Interviewer: The target is a MIP18 family-like domain-containing protein from the TACK group: MSGENDVKEKIIQVLREVYDPEIPVNVYDLGLIYGIDVDQEGNVKIEMTLTAVGCPLAGMIAYRVEEAIKENVPEAKKVDIKIVWDPPWTPERITPEGREILRKVFGYDVVEKWMEHYRK

The starting binder is a nanobody: EVQLLESGGGEVQPGGSLRLSCAASGFTFSGISMSWYRQAPGKQREWVSHIIWQGLTNYAESVKGRFTISRDNAKNTLYLQMSSLRAEDTAVYYCARDAPPFPREADVWGQGTLVTVKP

The two are predicted to dock like this:
């Protein structure tokens, strides 16, 4: 009954240990994860983005996510990471936890300043 | 208060070496990407190098192979090791705290340290 949800929760905990190379926040709290699908056979599909289109580190981050899940979630038999650019990431996607981490690191509410740049 | 303080500038002969230091305070240094910029007299300030918070580095083409950026998180210090210096490297060098997600933007600047390469 809850087996797929248990695996998804394990994946989320793993994603909180994988960090963006430029921003010192894990990929989950930075709002980079657009979707997590787990089926009954252990096939995992993750749709995610990055903070900048055409980031040269996109392949490395996808590899790090894939490896972290495979190493820490034995129920994940096949892991497919898809990097998508539409919709583009904005700072509004940062979780409250990510925003607090950034406030402590930068010494002020840096997410509010980033949102000013993105507002139209 | 957030502060960046550069040191290590001076006069050097062509082909010589210098090591710049930047002491950081007032923020979580180990969690922040850091850069060096420089500004030659009468020119626009230009990006030189950065090191992300996880340690990966990148360099402007004009300094690749001659300059090495590094960081010591235990001492809250950023470094720029400069070698094979030439006259065109003469500039005020600035330590800067990066402002992701915006590439090559900084939100805190040091006062700078002058490097002069004598002809």
């Amino acid at each position: 009954m809850s087996g797929e949800n248990d695996v998804k929760e394990k994946i989320i905990q793993v994603l909180r240990e994988v960090y963006d190379p430029e921003i010192p926040v894990n990929v989950y709290d930075l709002g980079l994860i657009y979707g997590i699908d787990v089926d009954q056979e252990g096939n995992v599909k993750i749709e995610m983005t990055l903070t900048a289109v055409g980031c040269p580190l996109a392949g490395m981050i996808a590899y790090r996510v894939e490896e972290a899940i495979k190493e820490n979630v034995p129920e994940a038999k096949k892991v497919d990471i898809k990097i998508v650019w539409d919709p583009p990431w904005t700072p509004e996607r940062i979780t409250p936890e990510g925003r607090e981490i950034l406030r402590k690191v930068f010494g002020y509410d840096v997410v509010e300043k980033w949102m000013e740049h993105y507002r139209k | 208060e957030v502060q960046l303080l550069e040191s290590g500038g001076g006069e050097v002969q062509p082909g010589g070496s210098l090591r710049l230091s930047c002491a950081a305070s007032g923020f979580t240094f180990s969690g922040i990407s850091m850069s060096w910029y420089r500004q030659a007299p009468g020119k626009q300030r230009e990006w030189v190098s950065h090191i992300i918070w996880q340690g990966l580095t990148n360099y402007a083409e004009s300094v690749k192979g001659r300059f090495t950026i590094s960081r010591d998180n235990a001492k809250n210090t950023l470094y720029l090791q400069m070698s094979s210096l030439r006259a065109e490297d003469t500039a005020v060098y600035y330590c800067a705290r990066d402002a992701p997600p915006f590439p090559r933007e900084a939100d805190v600047w040091g006062q700078g340290t002058l490097v002069t390469v004598k002809p």

What is the site like?

Designer: With each chain numbered sequentially, not by an antibody scheme, it includes a target loop from Tyr19 to Pro24 that mixes acidic and nonpolar residues. Target helices contribute Met60, Arg64, Pro91, Leu102, Val105, Phe106, Val110 and Trp114, among others, and further loops add Leu57, Trp89, Ile94 and Tyr108. All structures and binding outcomes here are computed predictions, not measurements.

Interviewer: How would you categorise W53V, in the binder's CDR2: affinity-enhancing, affinity-reducing or affinity-neutral?

Designer: Trp53 has no contacts to report, since the starting design has no reliable placement on the target. The change is predicted to be affinity-reducing. The mutant's placement is also uncertain, so contacts cannot explain the loss, and Trp53 stays.

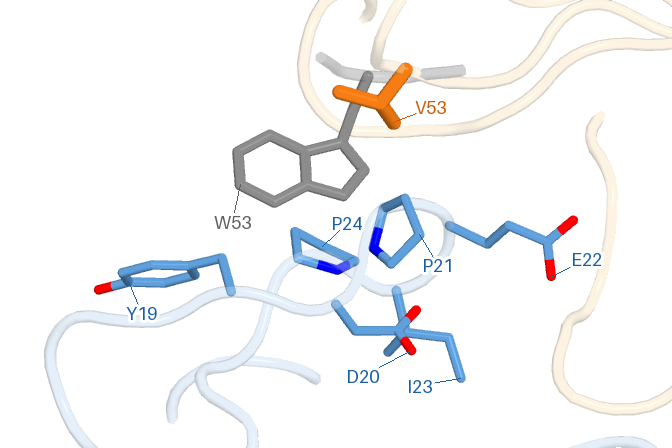
W53V is shown near target Tyr19 through Pro24, with the old side chain gray, the new one orange and target residues blue. In every panel, a dashed line is a polar contact in that particular model; the description keeps to bonds found in a majority of the models.

Interviewer: What would you expect F102Y, in CDR3, to do to binding?

Designer: The partners of binder Phe102 are unknown at this stage. The change probably weakens binding. Tyrosine adds only a hydroxyl, but without a dependable pose I cannot say what that group meets.

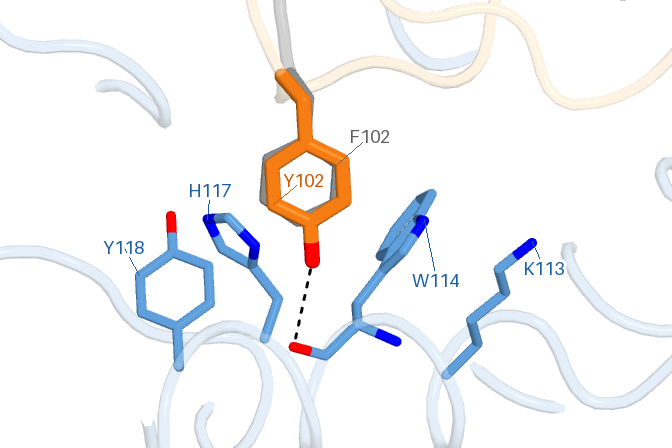
F102Y is shown with target Lys113, Trp114, His117 and Tyr118.

Interviewer: Is binding diminished in the P100G mutant?

Designer: Pro100, also in CDR3, has no trustworthy contacts yet. Yes, predicted binding is diminished, and the pose remains unsettled. Glycine generally loosens a loop that proline restrains, though that explanation is only a guess here.

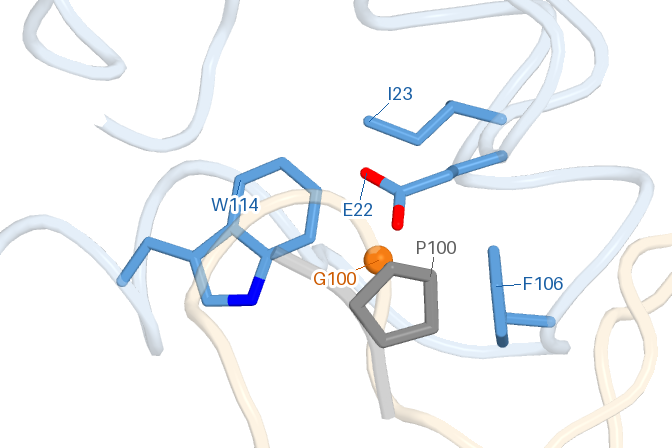
P100G is shown with target Glu22, Ile23, Phe106 and Trp114.

Interviewer: How would you classify P100F?

Designer: This puts an aromatic ring in place of the same proline, and it is modelled as affinity-reducing. The binder still finds no convincing position, so added nonpolar bulk here does not seem to anchor it.

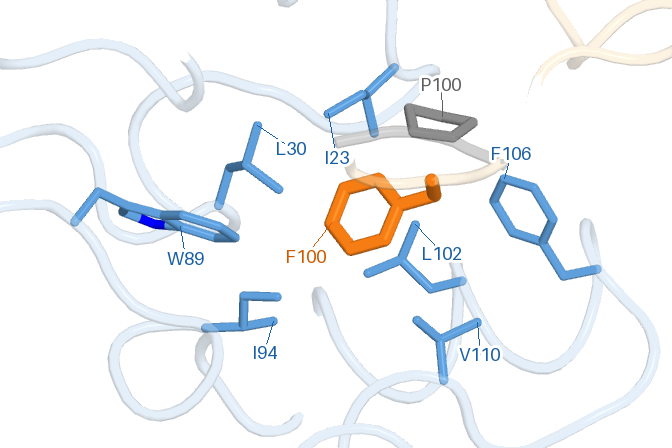
P100F is shown with target Ile23, Leu30, Trp89, Ile94, Leu102, Phe106 and Val110.

Interviewer: What should P100R do to binding strength, if anything?

Designer: It swaps that proline for a long, positive side chain, and is expected to weaken binding. Again there is no reliable pose. With small, aromatic and charged replacements all faring worse, I infer that proline's backbone constraint may be useful. The start remains the working design.

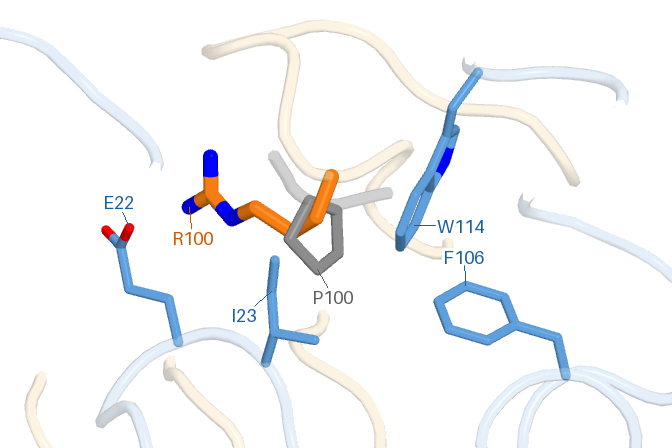
P100R is shown with target Glu22, Ile23, Phe106 and Trp114.

Interviewer: Does G31L, in CDR1, diminish binding?

Designer: Gly31 has no side chain and no assignable contacts. No, predicted binding is greatly enhanced. The binder now has a credible pose, with Leu31 against target Pro24 and Val105. Leucine probably anchors it by bridging nonpolar surfaces on the target's loop and helix. This mutant becomes the working design.

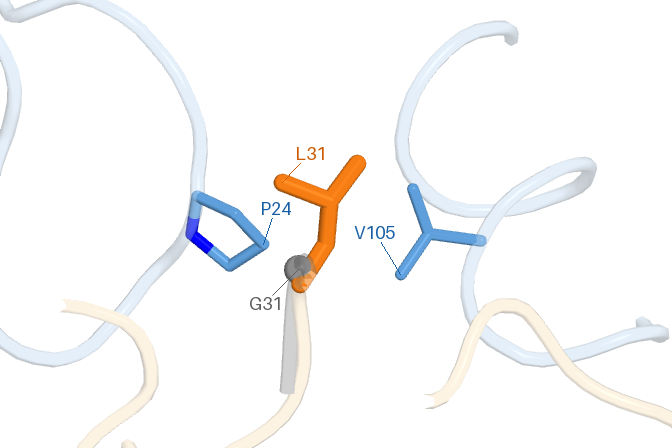
G31L is shown with target Pro24 and Val105.

Interviewer: Which category fits D107E, in CDR3?

Designer: Binder Asp107 hydrogen-bonds to target Tyr108. Lengthening it is predicted to be about affinity-neutral. Glu107 instead rests against target Phe106 and hydrogen-bonds to target Trp114. Binder Arg97 takes over the bond to target Tyr108, and binder Ser33 gains one to the backbone of target Glu22. One polar network apparently replaces another of similar worth, and the working design keeps Asp107.

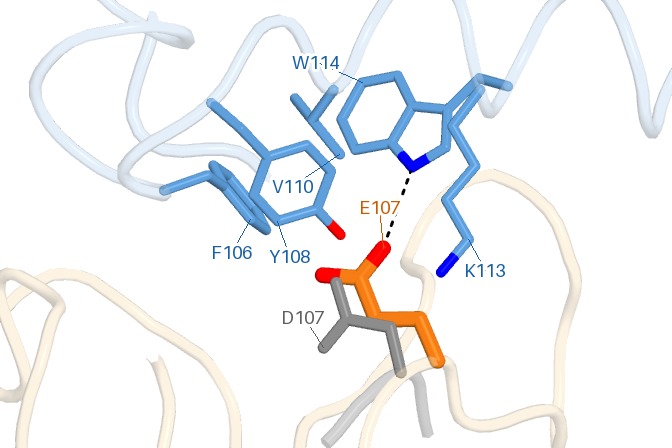
D107E is shown with target Phe106, Tyr108, Val110, Lys113 and Trp114.

Interviewer: What do you expect from P101F?

Designer: Pro101, in CDR3, touches target Trp89 and Trp114. The change is expected to strengthen binding greatly. Phe101 sits among target Ile23, Trp89, Pro91, Ile94, Leu102 and Val110, probably filling a hydrophobic pocket that proline is too short to occupy.

Elsewhere, binder Ile52 meets target Glu22, binder Leu56 meets target Met60, and binder Pro100 shifts from target Ile23 to Val110. Binder Thr28 gives up its packing and backbone hydrogen bond with target Val105. P101F joins G31L in the working design.

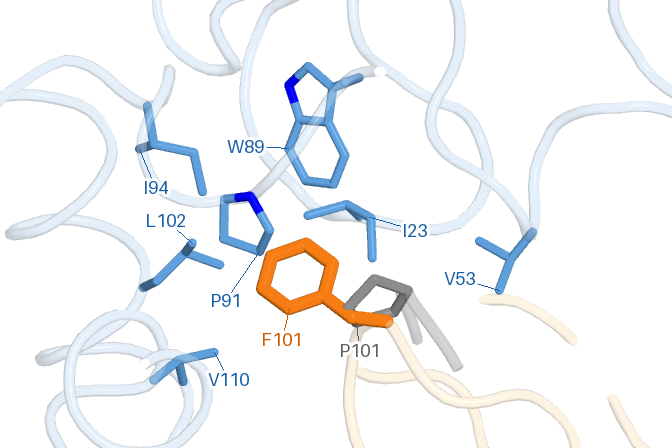
P101F is shown with target Ile23, Val53, Trp89, Pro91, Ile94, Leu102 and Val110.

Interviewer: Is binding diminished with D107Y?

Designer: This replaces the aspartate bonded to target Tyr108. Yes, it is diminished in the prediction. Tyr107 finds no lasting partner, and binder Pro100 loses target Val110, although binder Phe102 gains target Lys113. The ring seems to offer nothing in return for the lost hydrogen bond, so Asp107 stays.

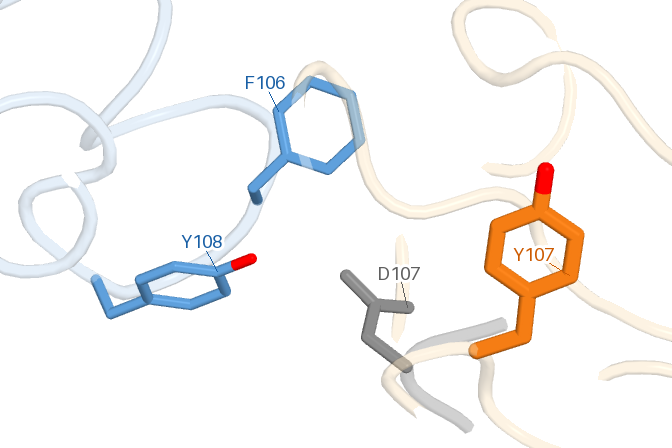
D107Y is shown with target Phe106 and Tyr108.

Interviewer: Is L56I enhancing, reducing or neutral for affinity?

Designer: Leu56, in CDR2, lies against target Met60. The computed effect is roughly neutral. Ile56 keeps that contact and also reaches target Leu57. The two similarly sized nonpolar side chains probably serve this patch about equally, and Leu56 is retained.

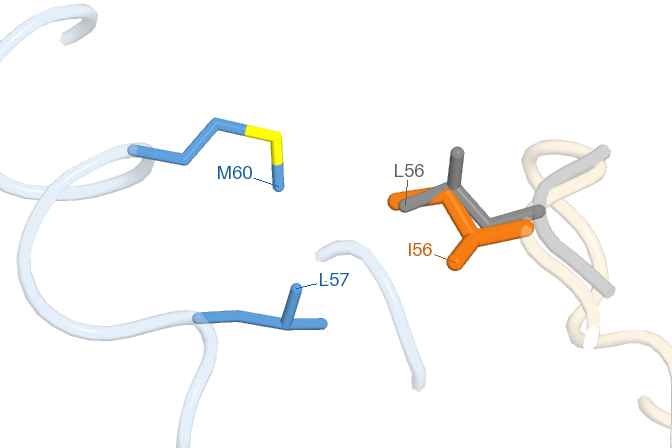
L56I is shown with target Leu57 and Met60.

Interviewer: What would D107K do to the strength of binding?

Designer: It reverses the charge of the binder residue that bonds to target Tyr108, and is predicted to weaken binding severely. Lys107 holds no stable contact with the target, and over in CDR2, Trp53 and Gln54 both stop packing against target Pro21. That suggests a disturbance in how the whole binder sits. The change is dropped.

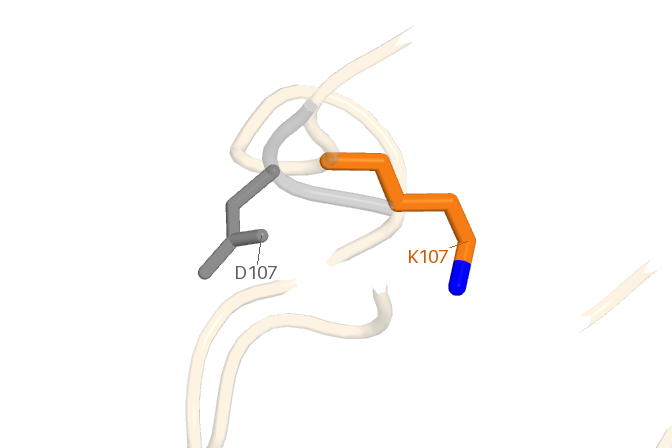
D107K is shown with the old binder laid onto the new pose and no target residue close enough to draw.

Interviewer: Does the Q54F mutant bind less well?

Designer: Gln54, in CDR2, touches target Pro21 and hydrogen-bonds to target Arg64. No, modelled binding is essentially undiminished. Phe54 lies against both residues, while binder Leu56 loses target Met60. Aromatic rings can pack well along arginine, which may offset the losses. With no clear gain, Gln54 stays.

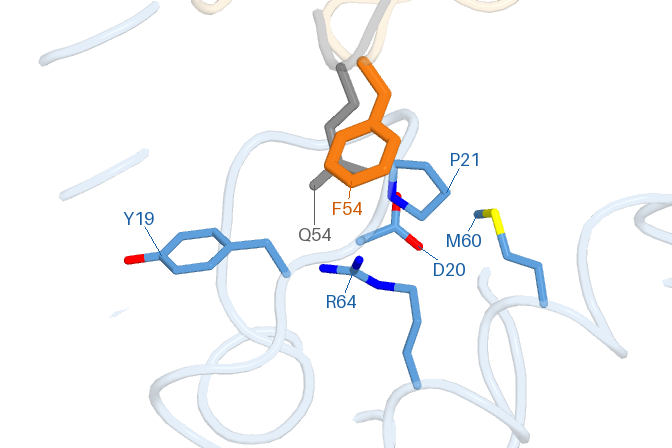
Q54F is shown with target Tyr19, Asp20, Pro21, Met60 and Arg64.

Interviewer: How would you categorise F101L?

Designer: Binder Phe101 occupies the pocket of target Ile23, Trp89, Pro91, Ile94, Leu102 and Val110. Leucine is predicted to be about affinity-neutral. It keeps target Trp89, Pro91 and Val110 and adds Trp114, while binder Leu56 moves from target Met60 to Leu57. I infer that the pocket needs a sizeable hydrophobic group, not necessarily an aromatic one. The working design keeps Phe101.

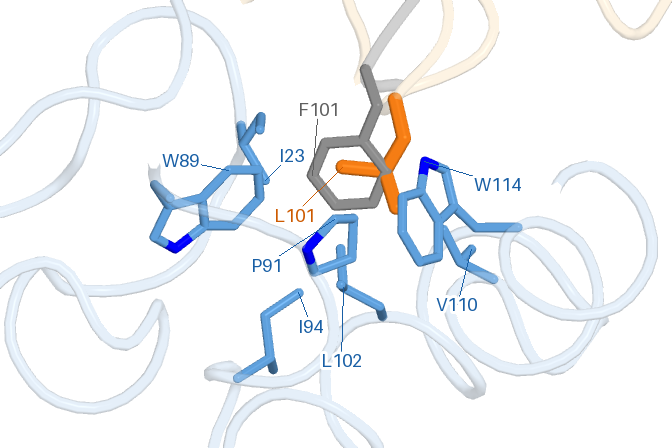
F101L is shown with target Ile23, Trp89, Pro91, Ile94, Leu102, Val110 and Trp114.

Interviewer: What effect, if any, would you expect from W53S?

Designer: Binder Trp53 now lies across target Tyr19, Pro21, Glu22, Ile23 and Pro24, and hydrogen-bonds to the target backbone at Asp20 and Pro21. Serine probably weakens binding. It retains only the bond to Pro21, and binder Leu56 trades target Met60 for Leu57. So small a side chain presumably cannot cover the loop as the broad indole does. Trp53 stays.

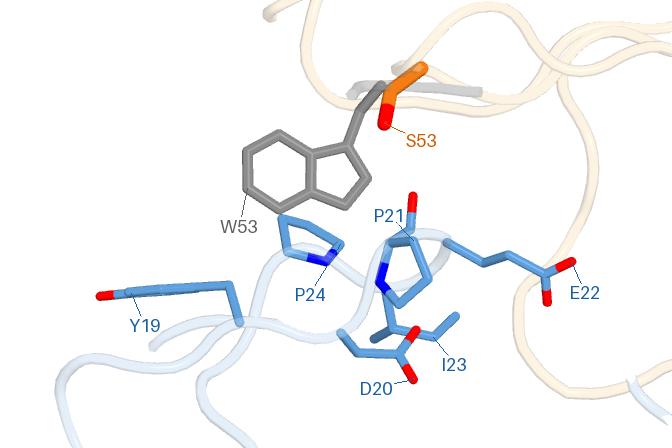
W53S is shown with target Tyr19 through Pro24.

Interviewer: Is binding diminished by R97L?

Designer: Arg97, in CDR3, leans on target Phe106 and hydrogen-bonds to its backbone. Yes, computed binding is diminished. Leu97 keeps the packing, but its side chain cannot donate the bond. Binder Phe27 gains target Phe106, and binder Thr28 regains its packing and backbone bond with target Val105, while binder Leu56 loses target Met60. The gains apparently do not make up for arginine's hydrogen bond, so Arg97 remains.

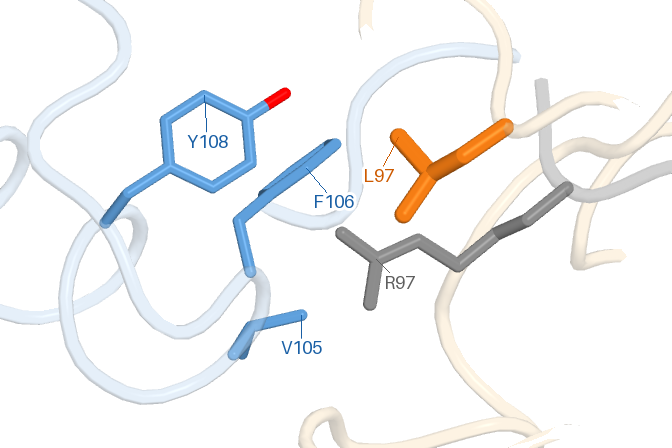
R97L is shown with target Val105, Phe106 and Tyr108.

Interviewer: Into which category does D107A fall?

Designer: It removes the carboxylate from the residue bonded to target Tyr108, and the prediction is affinity-reducing. Ala107 makes no persistent target contact, and the other contacts are unchanged. That points to the acidic group itself being useful, and it is kept.

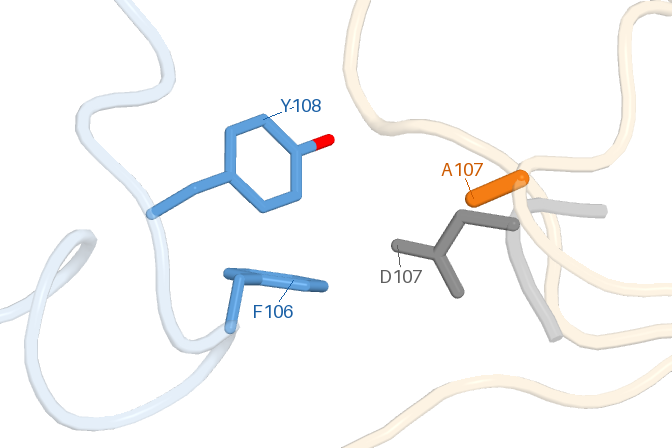
D107A is shown with target Phe106 and Tyr108.

Interviewer: And what should D107L do to binding?

Designer: Here the partner of target Tyr108 becomes a nonpolar residue of similar shape. Binding is expected to weaken sharply. Leu107 does not settle against the target, though binder Phe102 picks up target Lys113. Losing the polar bond probably contributes, but the contacts do not explain why leucine costs more than alanine. Asp107 stays.

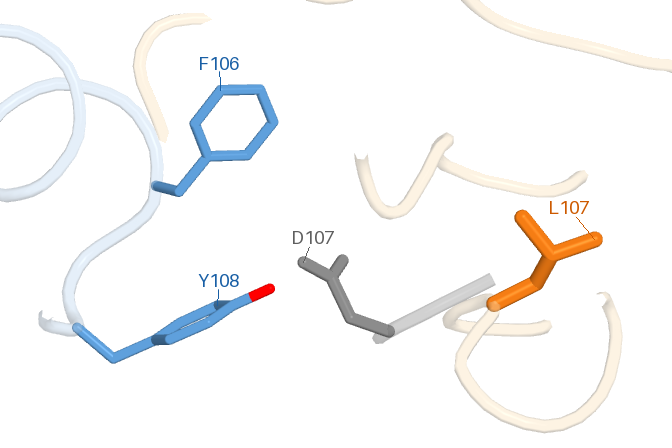
D107L is shown with target Phe106 and Tyr108.

Interviewer: Is binding diminished in the I52S mutant?

Designer: Ile52, in CDR2, rests against target Pro21 and Glu22. No, predicted binding is enhanced. Ser52 still touches Glu22 and adds a hydrogen bond to the backbone of Pro21. Binder His50 also gains a hydrogen bond to target Glu22, and binder Leu56 reaches target Pro21. A small polar residue probably lets CDR2 fit this acidic loop more closely. I52S enters the working design.

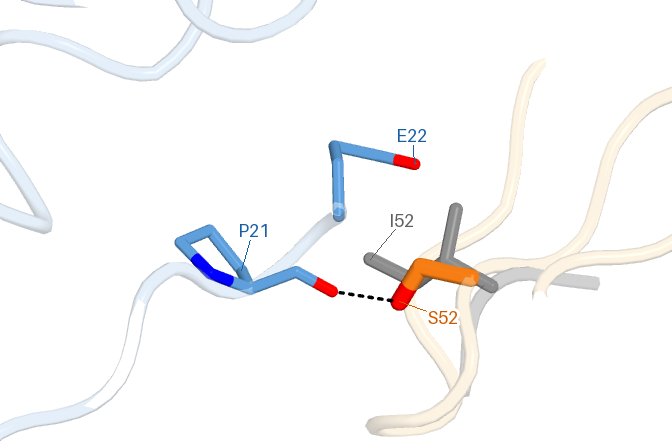
I52S is shown with target Pro21 and Glu22.

Interviewer: How would you classify I32M?

Designer: Ile32, in CDR1, contacts target Val105 and Phe106. The change is modelled as about affinity-neutral. Met32 touches the same residues, suggesting that either nonpolar side chain covers this patch adequately. Ile32 is retained.

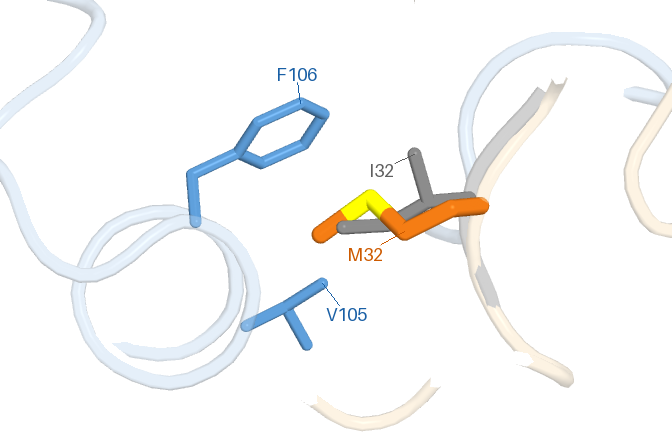
I32M is shown with target Val105 and Phe106.

Interviewer: Which design comes out best overall?

Designer: The one carrying G31L, I52S and P101F, which has a confidently modelled interface and is predicted to bind far better than the start. Its sequence is: EVQLLESGGGEVQPGGSLRLSCAASGFTFSLISMSWYRQAPGKQREWVSHISWQGLTNYAESVKGRFTISRDNAKNTLYLQMSSLRAEDTAVYYCARDAPFFPREADVWGQGTLVTVKP

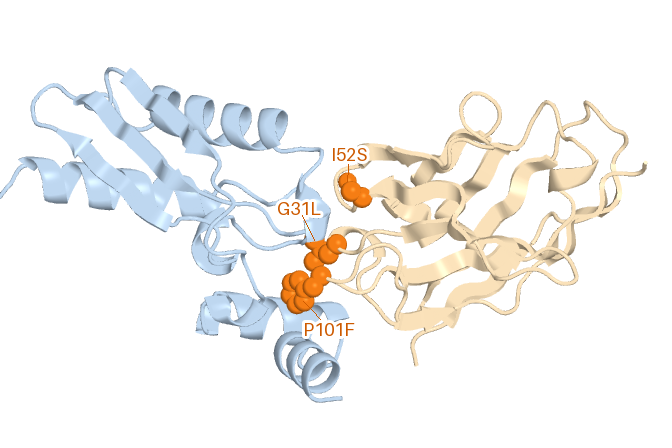
The whole final complex is shown with the target pale blue, the binder pale orange and the side chains from G31L, I52S and P101F as orange spheres.

Interviewer: What does this target want from a binder?

Designer: The predictions favor hydrophobic anchors at binder positions 31 and 101. Leucine at 31 bridges target Pro24 and Val105, while phenylalanine or leucine at 101 occupies the pocket around target Trp89, Pro91 and Val110.

Along the target loop from Tyr19 to Pro24, they favor a broad tryptophan at binder position 53 beside a small, polar serine at 52, both bonding to the target backbone. Near target Phe106 and Tyr108, they favor hydrogen-bonding partners: arginine at binder position 97 and an acidic residue at 107. There is more latitude at binder positions 32, 54 and 56, which accept methionine, phenylalanine and isoleucine respectively.

They argue against shrinking binder Trp53, trading Arg97 for leucine, or removing the acid at 107, especially for lysine or leucine. Binder Pro100 and Phe102 also look best left alone, though that evidence comes from mutants with uncertain poses. Overall, the predictions favor nonpolar bulk where it meets a nonpolar patch or pocket, with the surrounding hydrogen bonds preserved.